Interviewer: The target is a DUF1330 domain-containing protein from Gordonia sp.

Target sequence: MELCCLIWATQGNAEGATEYEDEVLALLPDYGGEVVARAIGPGLDDMPHETQFLRLPDQQSLDAYLGDPRRLELNDQREELIERTIVYPVRVTGHR

Starting nanobody: EVQLVESGGGLVQAGGSLRLSCVASGIDISRRMMAWYRQPPGNERDWVATIFLSSTDYADSVKGRFTVSRDNAKNTLYLQMNSLEPEDTATYYCWDYSNEIWGQGTLVTVSS

Backbone model:
């Protein structure tokens, strides 16, 4: 399954939000997941700070990733650093 | 503040039907990737169904028996459960992938 994740940092916290995302995305391989692509944007209005395309094997892997204790330990940091997230399913296509 | 409130659970005989509701506030569910999960007594939470726009997907154990839908005017997610089996006994939760929040759950008990 493939997901698009759009992320806005709280004001003044773009670098901290990127560091938080570095930590949680690093857990994906433990669940057979990968970051297909990750883009850093301006983080203004309708233009997110991060656009991420993620791939996981199935729904069970996504559920396990979201419930990982190492992610849950970072919830206070997430609340401080992340203002808004949008997540939806996509089909990633390649230009090869 | 985003809140999800499930209802419609209860006691039902095997082979029966129930419709669960999840009323959302603070978000517009019409454009959200939403899911139903269930937690059987003494077990971990299991995925049941996902809906995004017109797209739906189901766990193999419920395919053909359960239907996820929504009413955008009421900002409400539904789970229609038909041909219920004792193994469907669980607390049912709705989930918003964008805000990573759970509802409080509604208990479904299926008796033989």
């Amino acid at each position: 399954m493939e997901l698009c994740c759009l992320i806005w940092a709280t004001q003044g916290n773009a670098e901290g939000a990127t560091e938080y995302e570095d930590e949680v995305l690093a857990l994906l391989p433990d669940y057979g997941g990968e970051v297909v692509a990750r883009a850093i944007g301006p983080g203004l209005d309708d233009m997110p700070h991060e656009t991420q395309f993620l791939r996981l094997p199935d729904q069970q892997s996504l559920d396990a990733y979201l419930g990982d204790p190492r992610r849950l330990e970072l919830n206070d940091q997430r609340e401080e650093l992340i203002e808004r997230t949008i997540v939806y399913p996509v089909r990633v296509t390649g230009h090869r | 503040e985003v809140q999800l409130v499930e209802s419609g659970g209860g006691l039902v005989q095997a082979g029966g039907s129930l419709r669960l509701s999840c009323v959302a506030s603070g978000i517009d569910i019409s454009r959200r990737m939403m899911a139903w999960y269930r937690q059987p007594p003494g077990n971990e939470r299991d995925w049941v169904a996902t809906i995004f726009l017109s797209s739906t997907d189901y766990a193999d154990s419920v395919k053909g028996r359960f239907t996820v839908s929504r009413d955008n005017a009421k900002n409400t997610l539904y789970l229609q459960m038909n041909s219920l089996e004792p193994e469907d006994t669980a607390t049912y939760y709705c989930w918003d992938y964008s805000n990573e929040i759970w509802g409080q759950g509604t208990l479904v008990t299926v008796s033989s």

Designer: All structures and binding outcomes here are computed predictions, not measurements.

Interviewer: Numbering each chain sequentially, what does binder Ser98 to Phe do in CDR3?

Designer: Predicted affinity is far lower than for the starting design, our reference. Ser98 hydrogen-bonds to the backbone of target Val87, in a strand. Phenylalanine replaces the hydroxyl with a bulky ring that may not fit there, and the variant has no reliable placement on the target.

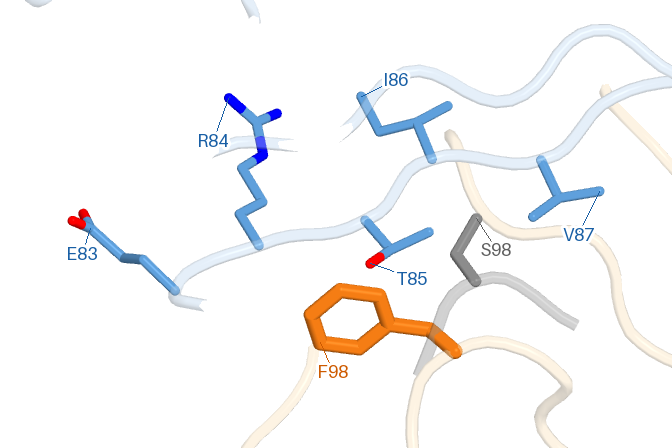
Binder Ser98 to Phe, with the old side chain gray, the new one orange and target residues, including Thr85, Ile86 and Val87, blue. Dashes in these pictures mark polar contacts in a single prediction; the discussion ignores those that don't recur across predictions.

Interviewer: And binder Arg32 to Lys, in CDR1?

Designer: Predicted binding is essentially unchanged, so the reference stays. Arginine only grazes target Thr85, while lysine keeps the positive charge and makes no lasting contact.

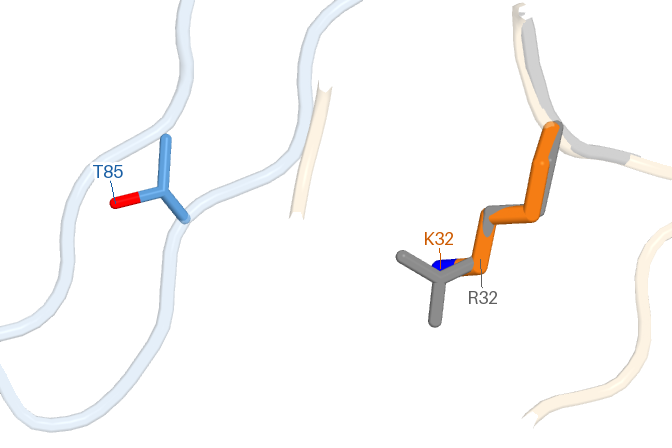
Binder Arg32 to Lys, beside target Thr85.

Interviewer: What about binder Tyr97 to Asn, in CDR3?

Designer: The modelled interaction gets much weaker. Tyrosine hydrogen-bonds to target Gln59 and rests against Leu62, Leu66 and Val87. Asparagine is probably too short and polar to cover that hydrophobic patch, and the binding arrangement becomes uncertain.

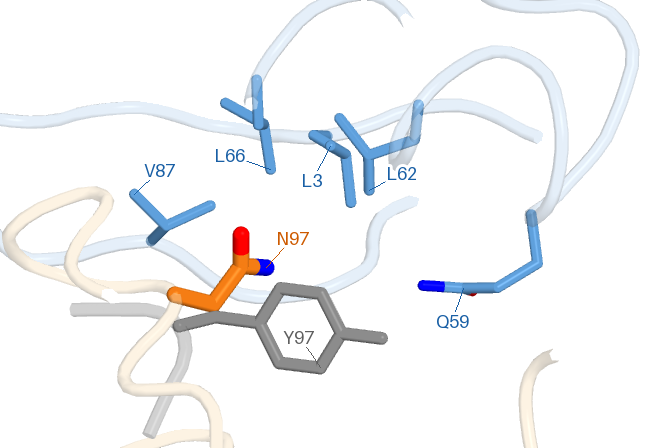
Binder Tyr97 to Asn, among target Gln59, Leu62, Leu66 and Val87.

Interviewer: How does binder Ser98 to Leu fare?

Designer: It is predicted to bind far more weakly, with no convincing complex. Leucine's side chain cannot reproduce serine's hydrogen bond to the target Val87 backbone, and its bulk may crowd the strand.

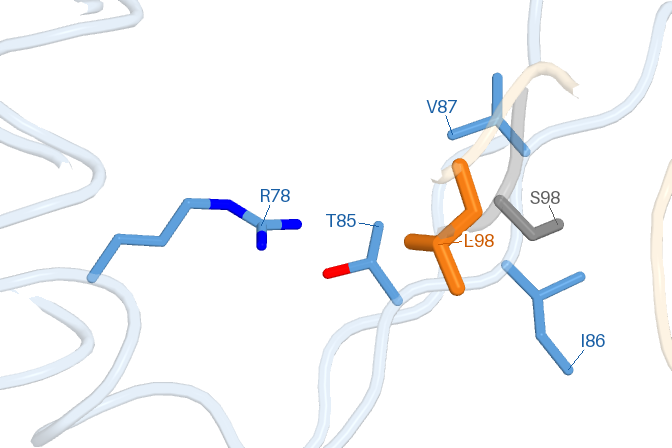
Binder Ser98 to Leu, near target Arg78, Thr85, Ile86 and Val87.

Interviewer: In CDR2, what follows from binder Phe52 to Met?

Designer: The predicted effect is strongly negative. Phe52 lies against target Tyr88 and Pro89, whose rings suit a flat aromatic partner. Methionine is hydrophobic too, but the variant finds no dependable fit, suggesting that shape matters here.

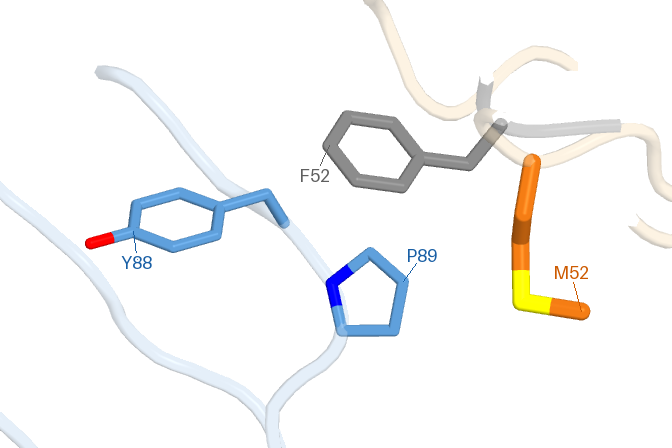
Binder Phe52 to Met, beside target Tyr88 and Pro89.

Interviewer: And binder Phe52 to Ile?

Designer: Predicted affinity is again far lower, and the nanobody's placement is unclear. Branched isoleucine presumably cannot supply the broad face that phenylalanine presents to target Tyr88 and Pro89.

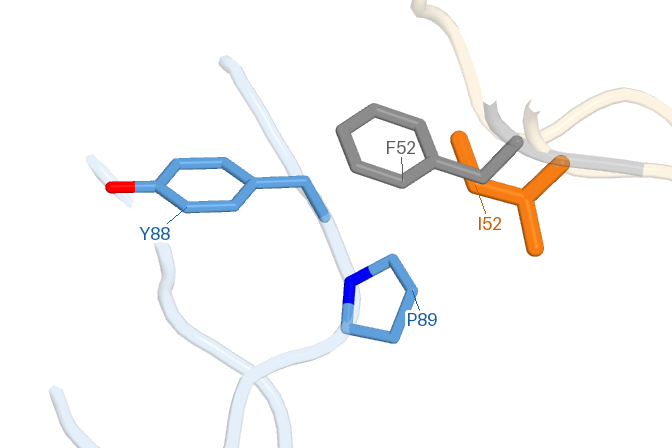
Binder Phe52 to Ile, beside target Tyr88 and Pro89.

Interviewer: What happens with binder Ser98 to Asn?

Designer: The predicted effect is neutral, so serine stays. Asparagine keeps the hydrogen bond to the target Val87 backbone and touches Ile86, while binder Glu100 gains a salt bridge with target Arg78. The amide seems able to stand in for the hydroxyl, though the added contacts bring no clear benefit.

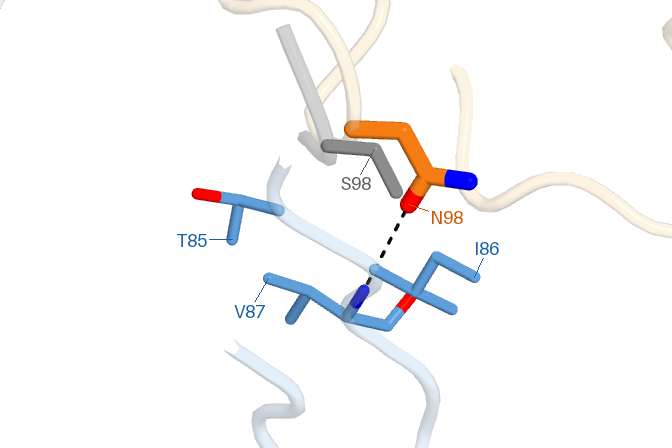
Binder Ser98 to Asn, along target Thr85, Ile86 and Val87.

Interviewer: What about binder Ser54 to Gly, in CDR2?

Designer: Predicted affinity is about the same, and the mutation is not kept. Neither residue consistently reaches the target, so removing the side chain probably costs the interface little.

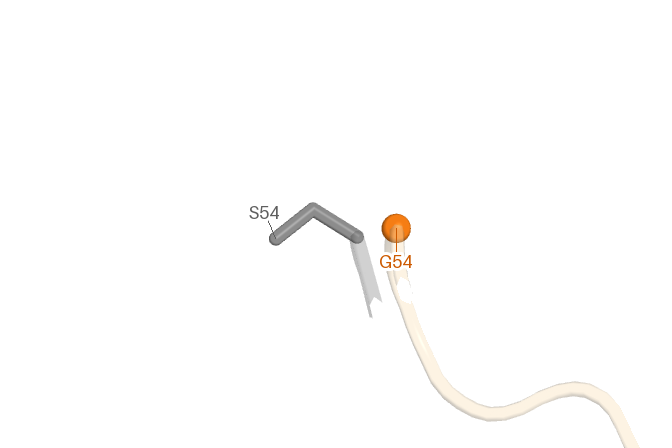
Binder Ser54 to Gly, with no target residue close enough to draw.

Interviewer: And binder Ser98 to Pro?

Designer: The modelled interaction gets weaker, and the complex is poorly defined. Proline lacks the hydroxyl that suits the target Val87 backbone, and its ring may also force an awkward loop shape.

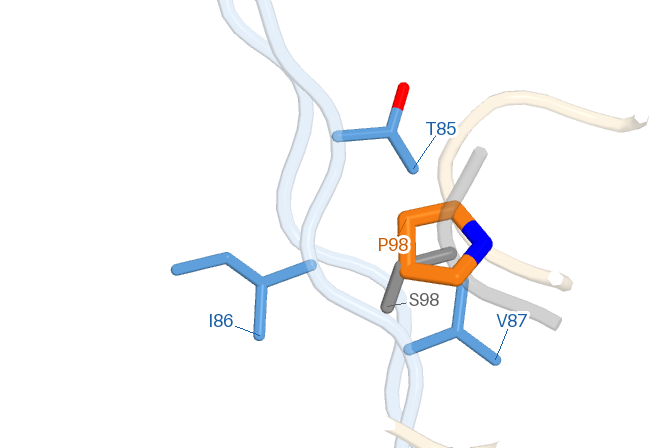
Binder Ser98 to Pro, along target Thr85, Ile86 and Val87.

Interviewer: What does binder Arg32 to His do?

Designer: This variant is predicted to bind more tightly and becomes the reference. Arginine's glancing touch on target Thr85 goes, and histidine has no stable target partner. Elsewhere, binder Glu100 settles against target Arg78 in a salt bridge, while binder framework residue Tyr37 loses its hydrogen bond to target Gln59. The benefit may be indirect, but these contacts do not fully explain it.

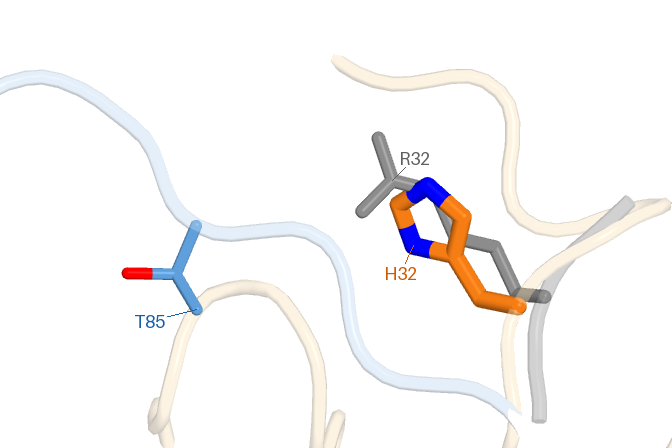
Binder Arg32 to His, beside target Thr85.

Interviewer: With His32 carried forward, how does binder Phe52 to Arg fare?

Designer: Predicted affinity is much lower, with no trustworthy bound arrangement. A flexible, charged side chain is probably a poor substitute for the ring against target Tyr88 and Pro89.

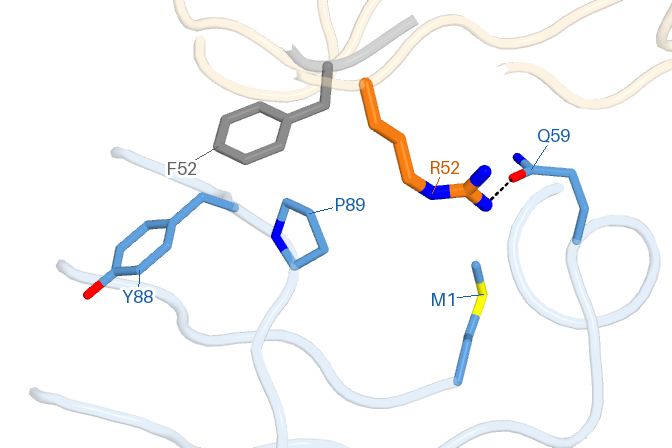
Binder Phe52 to Arg, near target Met1, Gln59, Tyr88 and Pro89.

Interviewer: And binder Ser98 to Thr?

Designer: The predicted effect is strongly negative. In this reference, serine touches target Ile86 as well as bonding to the Val87 backbone. Threonine retains a hydroxyl, yet the variant cannot be placed reliably. Its extra methyl, branching close to the backbone, may obstruct the approach to the strand.

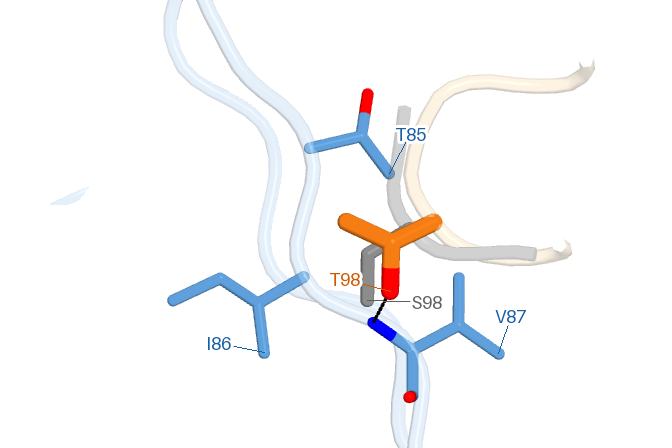
Binder Ser98 to Thr, along target Thr85, Ile86 and Val87.

Interviewer: What does binder Ser98 to Asn do now that His32 is present?

Designer: This time it is predicted to bind more weakly, so serine stays. Asparagine preserves the contacts with target Ile86 and Val87, touches Thr85 and bonds to its backbone, and uses its own backbone to hydrogen-bond to target Arg78. Binder Trp95 also meets target Leu66. These additions do not explain the decline; a mutation's effect can apparently depend on the surrounding sequence.

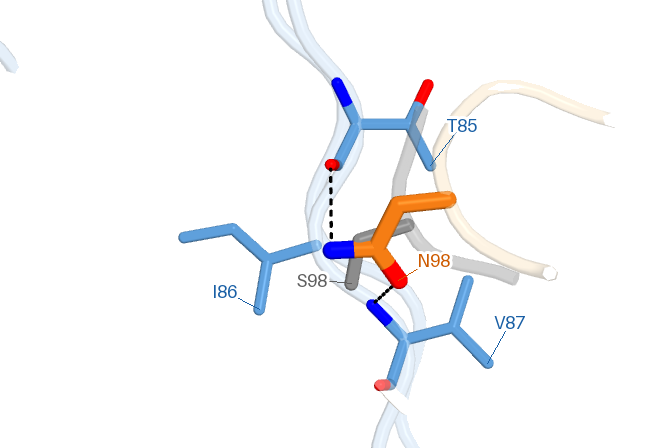
Binder Ser98 to Asn, along target Thr85, Ile86 and Val87.

Interviewer: What about binder Tyr97 to Thr?

Designer: The modelled interaction gets far weaker, and its geometry is uncertain. Like asparagine, threonine probably lacks the reach to bond to target Gln59 while covering Leu62, Leu66 and Val87.

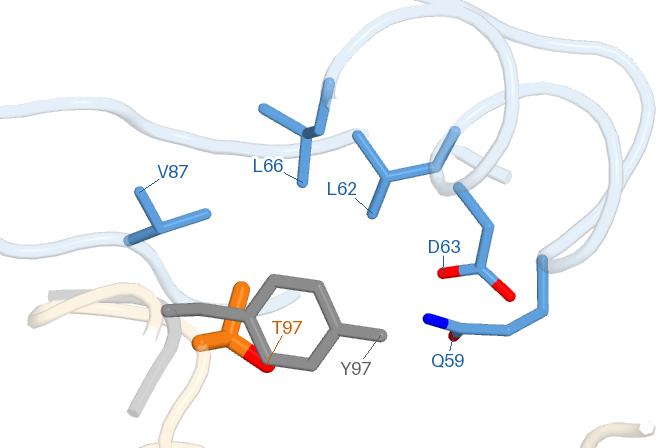
Binder Tyr97 to Thr, among target Gln59, Leu62, Leu66 and Val87.

Interviewer: In CDR3, what follows from binder Glu100 to Arg?

Designer: Predicted affinity is higher, and Arg100 joins His32 in the reference. Glutamate forms salt bridges with Arg71 and Arg78 on a helical part of the target. Arginine still leans on Arg78 but puts positive charge near both, which would ordinarily repel, so charge does not explain the gain. Binder Met33 picks up contact with target Tyr88, possibly reflecting a better fit elsewhere.

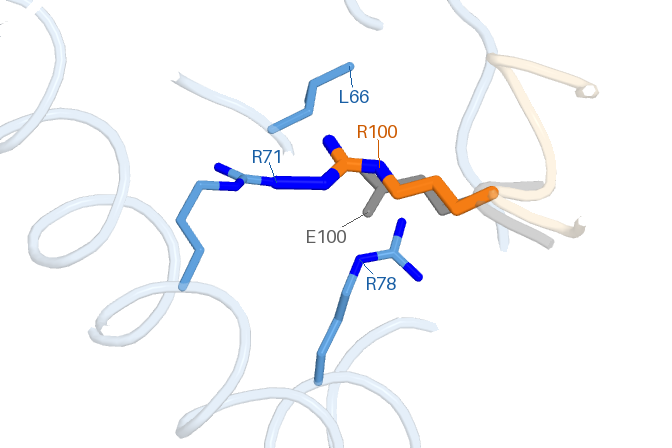
Binder Glu100 to Arg, near target Leu66, Arg71 and Arg78.

Interviewer: And binder Thr50 to Ser, in CDR2?

Designer: Modelled binding holds about level, and threonine stays. Both residues only brush target Gln59, so the methyl group appears to matter little.

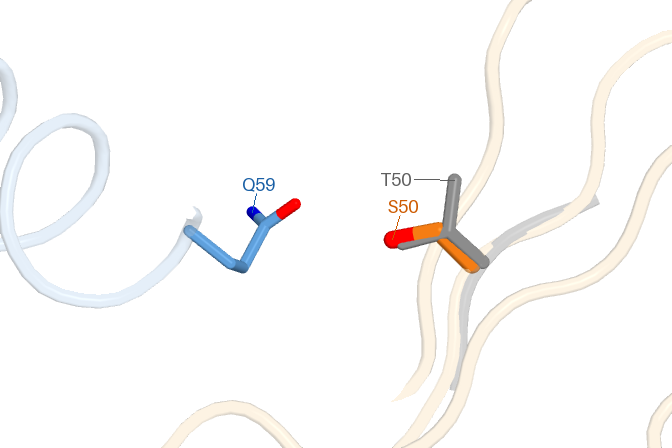
Binder Thr50 to Ser, beside target Gln59.

Interviewer: How does binder Met33 to Trp fare, in CDR1?

Designer: The predicted effect is positive, and Trp33 enters the reference. Methionine contacts target Leu3, Tyr88 and Pro89; tryptophan keeps these and extends to Met1, Leu62 and Val87. Its broad ring system probably fills this hydrophobic surface more completely. Meanwhile, binder Tyr97 gives up contact with target Leu62, and binder Ser98 gains contact with target Ile86.

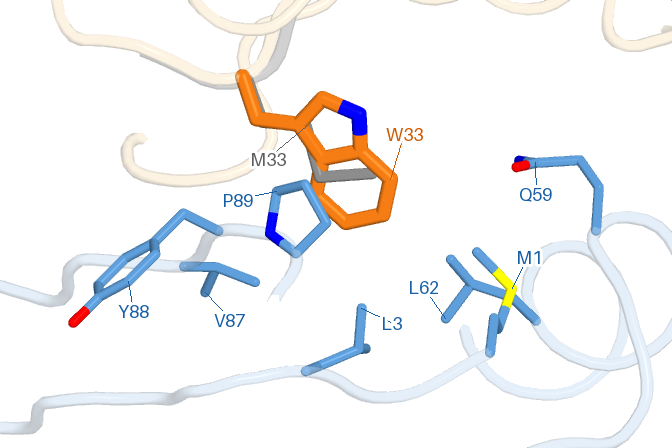
Binder Met33 to Trp, among target Met1, Leu3, Leu62, Val87, Tyr88 and Pro89.

Interviewer: What about binder Arg31 to Tyr, in the same loop?

Designer: It is predicted to bind much more weakly and is dropped. Arg31 has no persistent target contact, yet with tyrosine no convincing complex emerges. Direct contacts do not account for this, though a change in loop shape is possible.

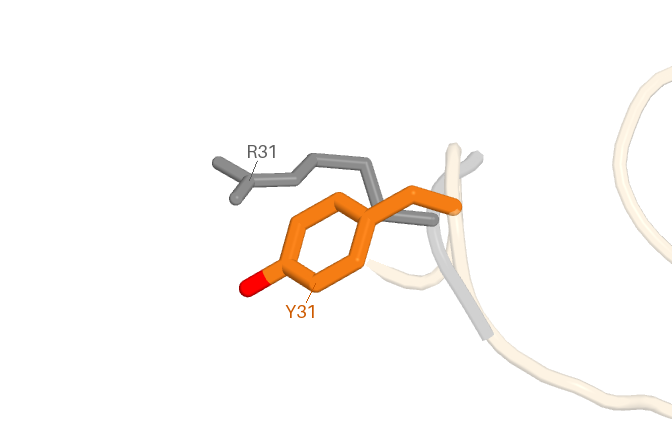
Binder Arg31 to Tyr, laid onto the reference's pose, with no target residue close enough to draw.

Interviewer: And binder Arg100 to Tyr?

Designer: Predicted affinity is lower, so arginine stays. Tyrosine removes the positive charge near target Arg71 and Arg78, hydrogen-bonds to Arg71 and still rests on Arg78. That looks chemically favorable, leaving the decline unexplained.

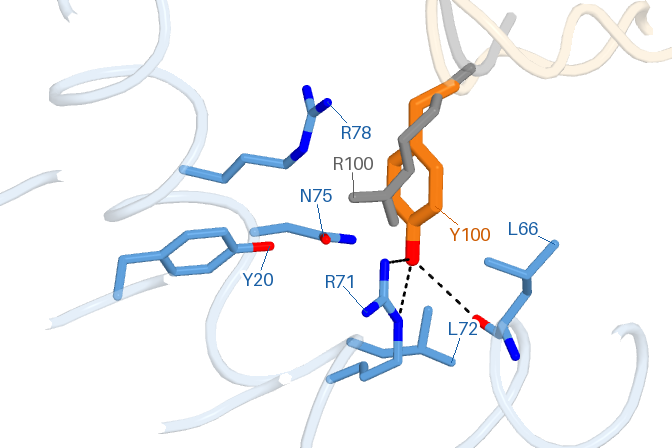
Binder Arg100 to Tyr, near target Arg71, Asn75 and Arg78.

Interviewer: Which design is best overall?

Designer: The one combining Arg32 to His, Met33 to Trp and Glu100 to Arg. It is predicted to bind far more tightly than the start, with a confidently modelled interface.

Final sequence: EVQLVESGGGLVQAGGSLRLSCVASGIDISRHWMAWYRQPPGNERDWVATIFLSSTDYADSVKGRFTVSRDNAKNTLYLQMNSLEPEDTATYYCWDYSNRIWGQGTLVTVSS

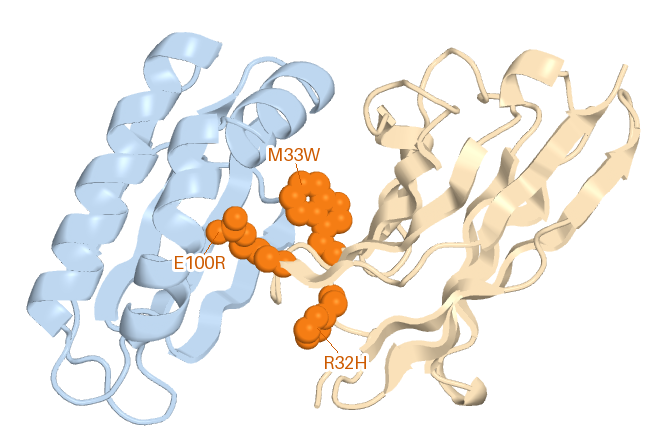
The whole final complex, with the target pale blue, the binder pale orange and the side chains that differ from the start as orange spheres.

Interviewer: What does this target want from a binder?

Designer: The predictions favor aromatic side chains over its hydrophobic surface. Binder Trp33 spans the patch around target Leu3, Leu62 and Tyr88, binder Phe52 covers target Tyr88 and Pro89, and binder Tyr97 meets target Leu66 while bonding to Gln59. From the framework, Tyr37 hydrogen-bonds to target Gln59 and Asp63 in the final model and Trp47 lies against Gln59, although no variant tests either.

Binder position 98 does best with small, polar serine, which bonds to target Thr85 and the Val87 backbone. His32 and Arg100 are also favored in the binder, for unclear reasons. The predictions argue against bulky hydrophobic residues, threonine or proline at 98, against giving up the rings at 52 and 97, and against replacing the arginines at 31 and 100 with tyrosine.